Side-chain swaps in a minibinder against 2-iminobutanoate/2-iminopropanoate deaminase

The target is 2-iminobutanoate/2-iminopropanoate deaminase from Alphaproteobacteria.

Target sequence: MVKLHTPNSIAAPASRYSHGAEAGPNARWLHISGQVGTNPDGSIADGIEAQIHRVWQNTLAVLEEAGMGVTDIVKVNTLLMDRAHLAMMREIRDSYLGDHPAASTLFVVAGLAHPDWLIEMETIAATEA

Starting binder: GIDFSKLSESERRDIRISIRSAIRSKSPKNPGAFYFVDKILSKYPEYADAAERMRDAFRNGDLEFLSEMAELLSRR

Folding the sequences together gives this model.
């Protein structure tokens, strides 16, 4: 079980995440390659909302294949092309994570590998062996 | 039971992934995972009741109903 840490001695998180997420001893780990808003047919989902949801759906698919779920997420690293999309990204992220505010890093980046990608998200998960 | 035969394999796979994610989480309330269930089922008027019942299940954490739906989506 991933253990979440938010010490009182530092500033509270700016959104719904934890300052630390700790895997147990003997955890089996899953590193999920950065997911982008690509539909199963290879097309890019139209617009930021659809791309964020597809990123999450792709992430869920990799978790499921590994026998893991959302509560096994240790950390997400989110790369956004546009700061204006931050509020929507946070809202949708929170709707997938539910009561599991994992560790989180967000970057507003100069570019992603494809000009139509608006978001890329890397996820690290761990569960008991 | 509900006959999901109008759904493509890709559509069935997306819905099953959403359901299985809700079942695996120790927090059964995953409203974000409903997005693709809603988007897919809304294409087919005959699934309107199923879509509404699934929306309630994702919202309220009704894992028994979701498990039943996942089984139906795996038949084919």
């Amino acid at each position: 079980m991933v253990k979440l840490h938010t010490p009182n001695s530092i500033a509270a998180p700016a959104s719904r995440y934890s300052h630390g997420a700790e895997a147990g001893p003997n955890a089996r780990w899953l590193h999920i390659s950065g997911q982008v808003g690509t539909n199963p047919d290879g097309s890019i989902a139209d617009g930021i909302e659809a791309q964020i949801h597809r990123v999450w759906q792709n992430t869920l698919a990799v978790l499921e294949e590994a026998g893991m779920g959302v509560t096994d997420i240790v950390k997400v690293n989110t790369l956004l092309m546009d700061r204006a999309h931050l509020a929507m990204m946070r809202e949708i992220r929170d709707s997938y994570l539910g009561d599991h505010p994992a560790a989180s890093t967000l970057f507003v980046v100069a570019g992603l590998a494809h000009p139509d990608w608006l978001i890329e998200m890397e996820t690290i998960a761990a569960t008991e062996a | 039971g509900i006959d999901f035969s109008k759904l493509s394999e890709s559509e069935r796979r997306d819905i099953r992934i959403s359901i299985r994610s809700a079942i695996r989480s120790k927090s059964p309330k995953n409203p974000g995972a409903f997005y693709f269930v809603d988007k897919i089922l809304s294409k087919y008027p005959e699934y309107a009741d199923a879509a509404e019942r699934m929306r309630d299940a994702f919202r309220n954490g009704d894992l028994e109903f979701l498990s039943e739906m996942a089984e139906l989506l795996s038949r084919r």

All structures and binding effects here are computed rather than measured, so experiments could tell a different story.

The first variant is Ser18→Asn, in the binder's first helix, and its predicted affinity is lower. Asn keeps the serine's hydrogen bond to target Gln57, but binder Asp14 loses a hydrogen bond to that same glutamine. The larger amide probably disturbs this shared arrangement, and the starting design remains the incumbent.

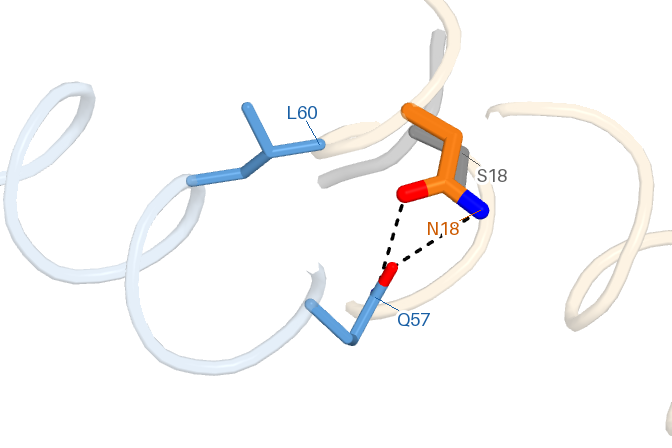
Ser18→Asn beside target Gln57 and Leu60, with the old side chain gray, the new one orange and target residues blue. Each close-up shows one of several predicted models, with close polar atoms joined by dashes; the description keeps to bonds found in a majority of the models.

Arg24→His, further along that helix, is predicted to be deleterious. Arginine forms a salt bridge with target Glu64, hydrogen-bonds to the backbone of Gly67 and lies along the Gly67–Gly69 loop. Histidine, shorter and mostly uncharged, retains only the contact with Gly69, so arginine stays.

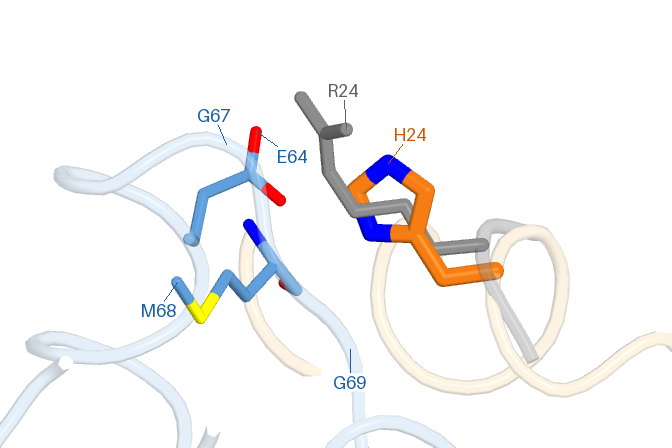
Arg24→His with target Glu64, Gly67, Met68 and Gly69.

With Ser21→Gln, also in the first helix, computed binding goes up. Serine only rests against target Leu60. Glutamine keeps that contact, reaches Glu64, and hydrogen-bonds to both Glu64 and the backbone of Met68. Its length seems to bring a polar tip to partners that serine cannot reach. This variant becomes the incumbent.

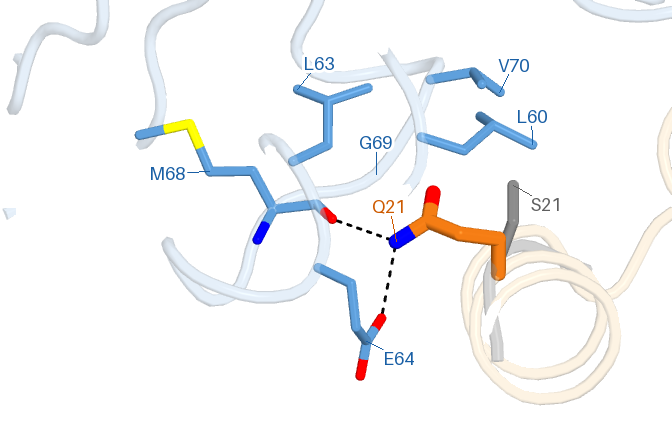
Ser21→Gln near target Leu60, Glu64 and Met68.

Asn30→Leu + Ala33→Leu is predicted to stabilize the complex. In the binder's loop, position 30 gives up a hydrogen bond to the backbone of target Tyr96 and only grazes that region. In the second helix, Leu33 settles against target Leu60 and Tyr96, where alanine hardly made contact. Added hydrophobic burial is a plausible reason, though the two effects cannot be separated. Both swaps carry forward.

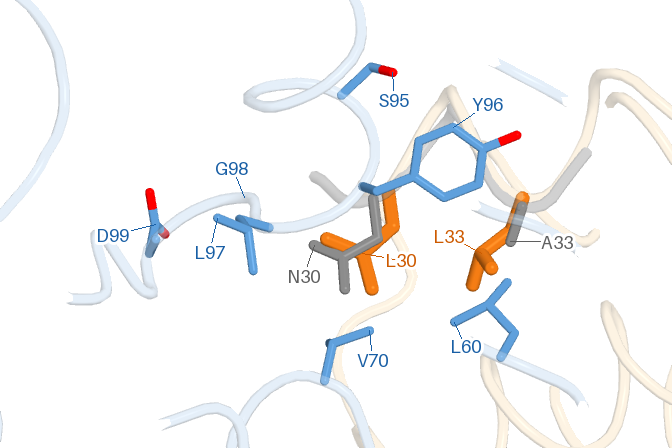
Asn30→Leu + Ala33→Leu with target Leu60, Val70 and Ser95 through Asp99.

The modelled interface deteriorates sharply with Phe36→Asp, in the second helix. The ring covers target His53, Arg54 and Gln57, whereas aspartate meets only Gln57. Binder Asp14 also loses its salt bridge to Arg54, and a new one between binder Arg20 and target Glu64 does not compensate. Despite their polarity, these target residues appear to suit a broad nonpolar face. Phe36 stays.

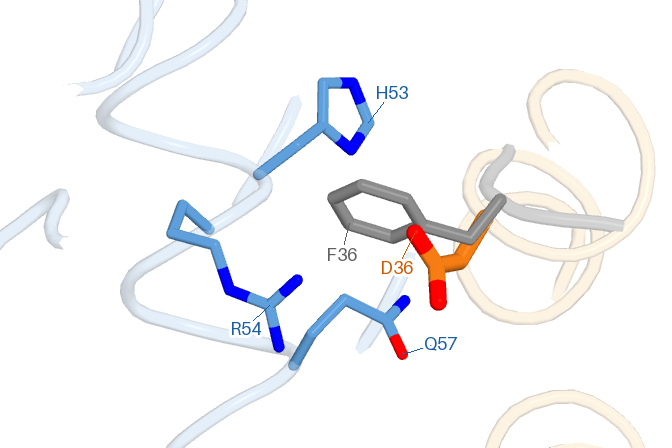
Phe36→Asp with target His53, Arg54 and Gln57.

Next door, Tyr35→Asp sends computed binding far down. Tyrosine leans on target His53, while aspartate finds no lasting partner. Hydrogen bonds from binder Asp14 to target Gln57 and from binder Gly32 to target Tyr96 also vanish, although binder Lys39 gains a salt bridge to target Glu49. The ring may help seat both helices, and it is retained.

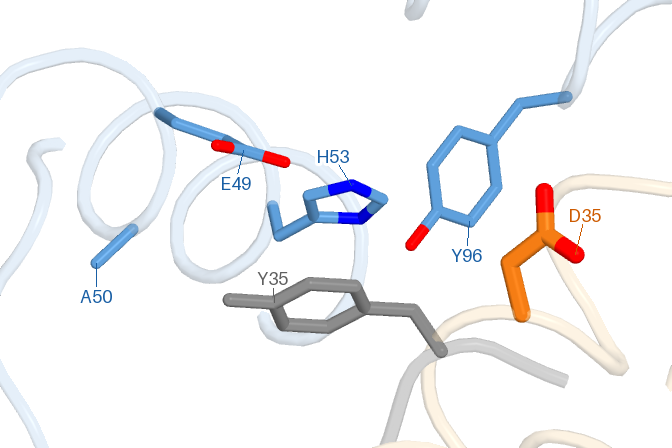
Tyr35→Asp with target Glu49, Ala50, His53 and Tyr96.

For Ser18→Met, predicted affinity is much lower. Methionine replaces the hydrogen bond to target Gln57 with nonpolar contact against Gln57 and Leu60. Meanwhile binder Asp14 loses its salt bridge to target Arg54 and its backbone hydrogen bond to Gln57. Extra bulk again seems to upset the neighboring polar contacts, and the swap is dropped.

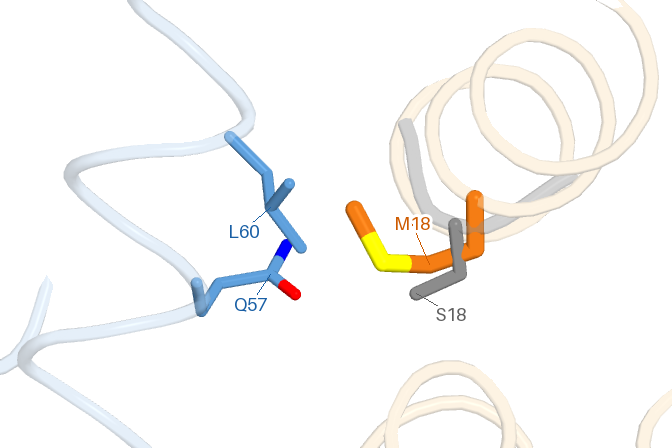
Ser18→Met with target Gln57 and Leu60.

Tyr35→Gly + Phe36→Trp is predicted to destabilize the complex severely. Glycine gives up the contact with target His53, and tryptophan touches His53 and Gln57 but misses Arg54. Binder Asp14 and Gly32 lose the same hydrogen bonds as with Tyr35→Asp. That points toward the missing tyrosine, and glycine can also weaken a helix, but tryptophan's share is unknown. Neither swap is kept.

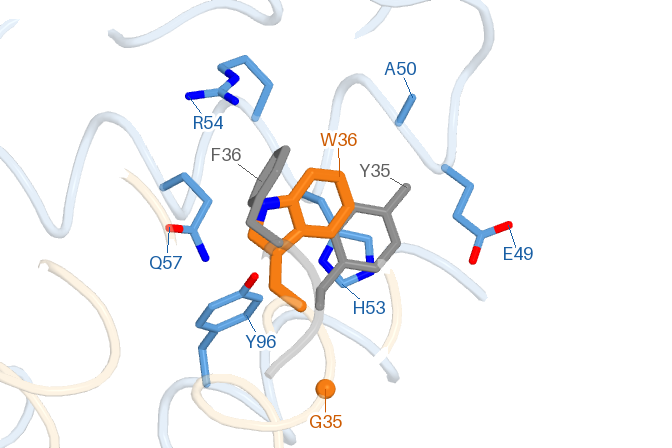
Tyr35→Gly + Phe36→Trp with target His53, Arg54, Gln57 and nearby residues.

Gln21→Tyr is predicted to be strongly deleterious. Tyrosine hydrogen-bonds to the target backbone at Leu60, Glu64 and Met68, and rests against Leu60, Gly69 and Val70. Its neighbors fare worse: binder Arg24 loses contact with target Met68 and Gly69, and binder Leu33 with target Leu60. The rigid ring probably crowds them out, a reminder to judge a swap by its surroundings too. Glutamine stays.

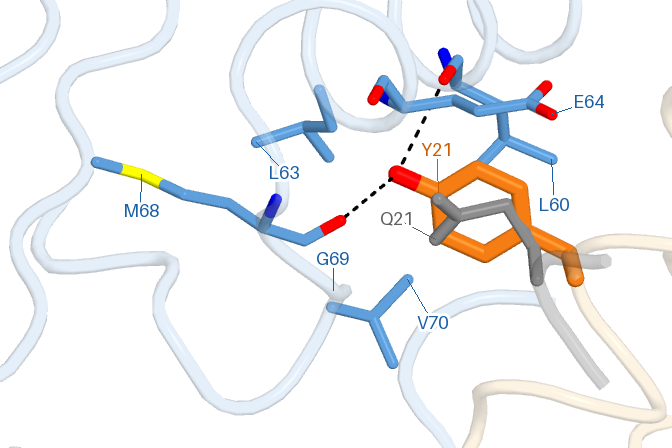
Gln21→Tyr with target Leu60, Glu64, Met68, Gly69 and Val70.

Pro31→Ser, at the start of the second helix, is predicted to be neutral. Proline sits against target Ser95, whereas serine makes a backbone-to-backbone hydrogen bond with it. One modest contact apparently substitutes for another, and the incumbent keeps its proline.

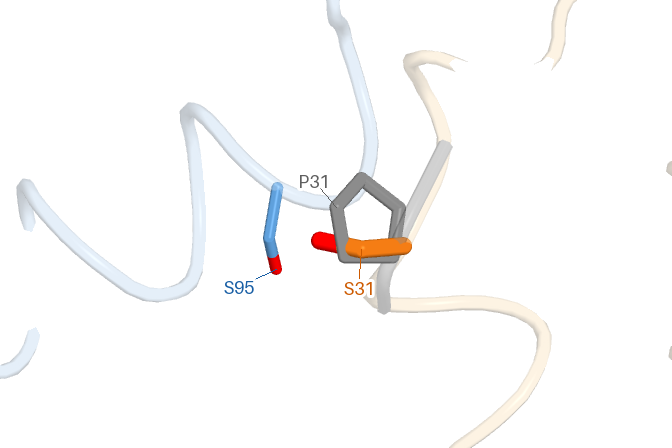
Pro31→Ser beside target Ser95.

Computed binding drops steeply with Gln21→Asn + Lys39→Ser. Asparagine, a methylene shorter than glutamine, still touches target Leu60 but loses the hydrogen bonds to Glu64 and Met68, and binder Leu33 comes away from Leu60. In the second helix, Lys39 only brushes target Ala50, and serine makes no persistent contact. The visible losses center on position 21, but either swap could contribute, and both are discarded.

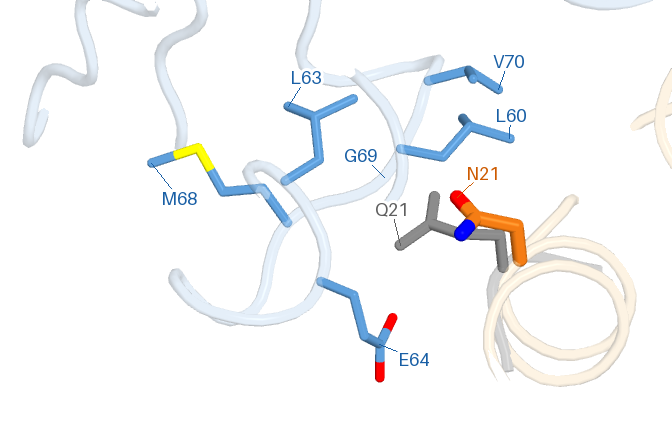
The Gln21→Asn swap with target Leu60, Glu64 and Met68.

With Ile17→Trp, in the first helix, predicted affinity is far lower. Isoleucine fits against target Leu60 and Ala61. Tryptophan instead meets Pro40 and Gln57, and the whole binder shifts. Binder Asp14 loses its hydrogen bonds to target Gln57, which binder Gln21 now engages. The indole looks too large for the original spot, so Ile17 remains.

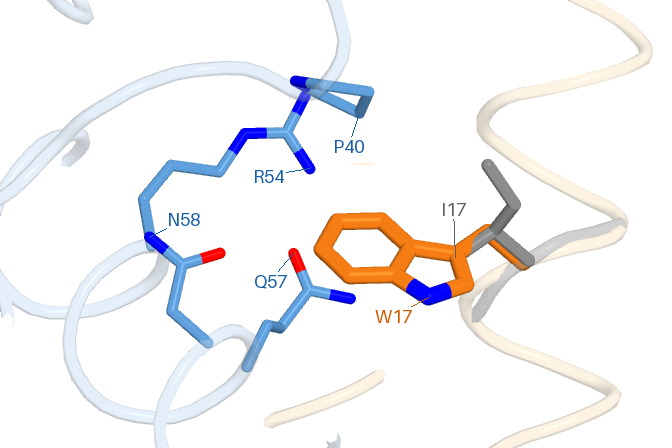
Ile17→Trp with target Pro40, Arg54, Gln57 and Asn58, the old binder laid onto the new pose.

The modelled interface improves with Leu33→Phe. The ring keeps leucine's contacts with target Leu60 and Tyr96 and extends to Val70. Binder Gln21 also settles against target Glu64, and binder Leu30 against target Gly98. This hydrophobic patch seems to have room for an aromatic side chain that fills it more completely. The variant takes over as the incumbent.

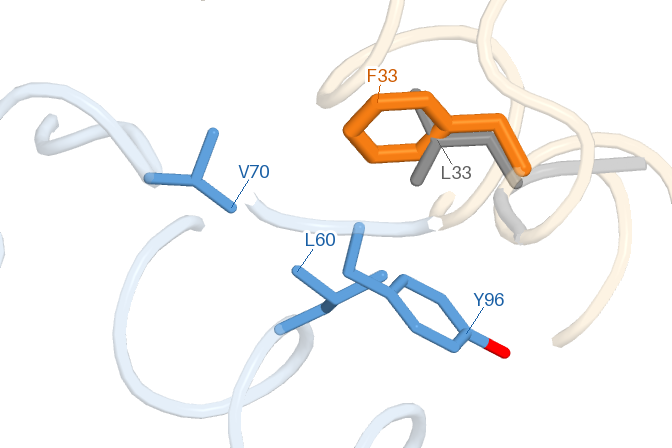
Leu33→Phe with target Leu60, Val70 and Tyr96.

Ser10→Lys + Gln21→Asn is predicted to destabilize the complex. In the first helix, Lys10 keeps serine's contact with target Pro40 and adds a hydrogen bond to its backbone. Asn21 bonds to the backbone of target Leu60 but no longer engages Glu64 or Met68. Shorter reach is again a likely cost, though lysine's own effect is unresolved. The incumbent holds.

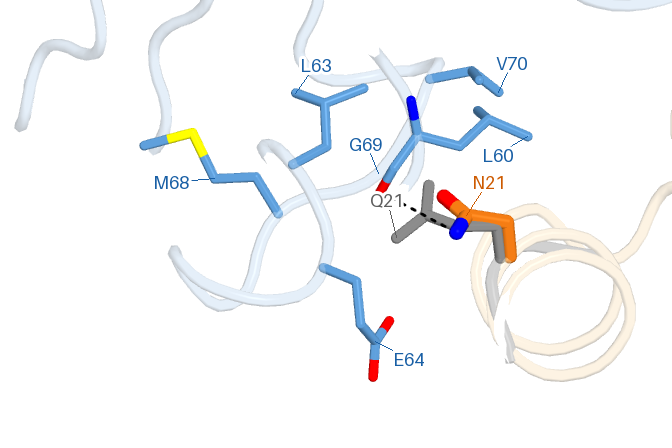
The Gln21→Asn swap with target Leu60, Leu63, Glu64 and Met68.

Computed binding goes down with Gln21→Ser + Leu30→Thr. Serine touches only target Leu60, giving up the hydrogen bonds to Glu64 and Met68. Threonine loses leucine's contact with target Gly98 and merely skims Ser95. The result agrees with the earlier gain from glutamine, but it does not isolate position 30. Neither swap carries forward.

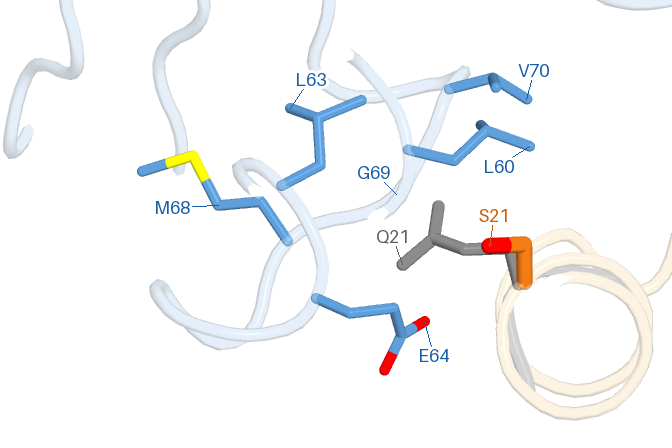
The Gln21→Ser swap with target Leu60, Glu64 and Met68.

For Ser18→Glu, the modelled interface deteriorates greatly. The hydrogen bond to target Gln57 disappears, and glutamate makes only glancing contact with Gln57 and Tyr96. A charge without a partner may be costly here, and since asparagine and methionine also fare worse than serine, limited room is a reasonable common explanation. Serine stays.

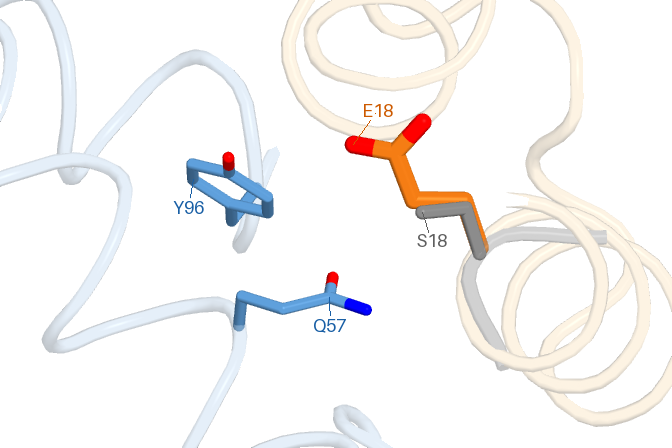
Ser18→Glu with target Gln57 and Tyr96.

The best design overall is the Leu33→Phe variant, which differs from the start by Ser21→Gln + Asn30→Leu + Ala33→Phe. Its predicted affinity is much higher than the starting binder's, and its interface is modelled with confidence.

Final binder: GIDFSKLSESERRDIRISIRQAIRSKSPKLPGFFYFVDKILSKYPEYADAAERMRDAFRNGDLEFLSEMAELLSRR

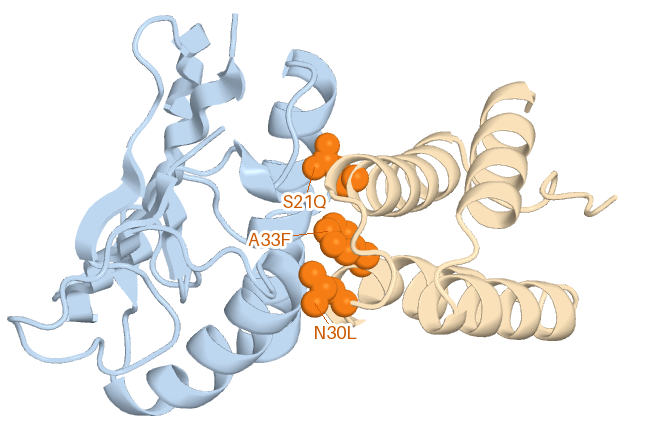
The final complex, with the target pale blue, the binder pale orange and the side chains that differ from the start as orange spheres.

The predictions favor a binder that covers the target helix running from His53 to Glu64 and reaches the neighboring loop and Tyr96. On the binder's first helix, that means Asp14 pairing with target Arg54 and Gln57, a compact hydrophobic Ile17 against Leu60 and Ala61, and a small Ser18 hydrogen-bonding to Gln57. Long, flexible polar side chains, Gln21 and Arg24, suit target Glu64 and the backbone at Gly67 and Met68.

On the second helix, the predictions favor aromatic rings: Phe33 on target Leu60, Val70 and Tyr96, Tyr35 on His53, and Phe36 across His53, Arg54 and Gln57. Binder Gly32 supplies backbone hydrogen bonds to target Ser95 and Tyr96. Position 31 accepts proline or serine, and the separate value of Leu30 is unsettled. The predictions disfavor a bulky ring at binder position 17 or 21, enlarging Ser18, shortening Gln21 or Arg24, and replacing the ring at 35 or 36 with aspartate.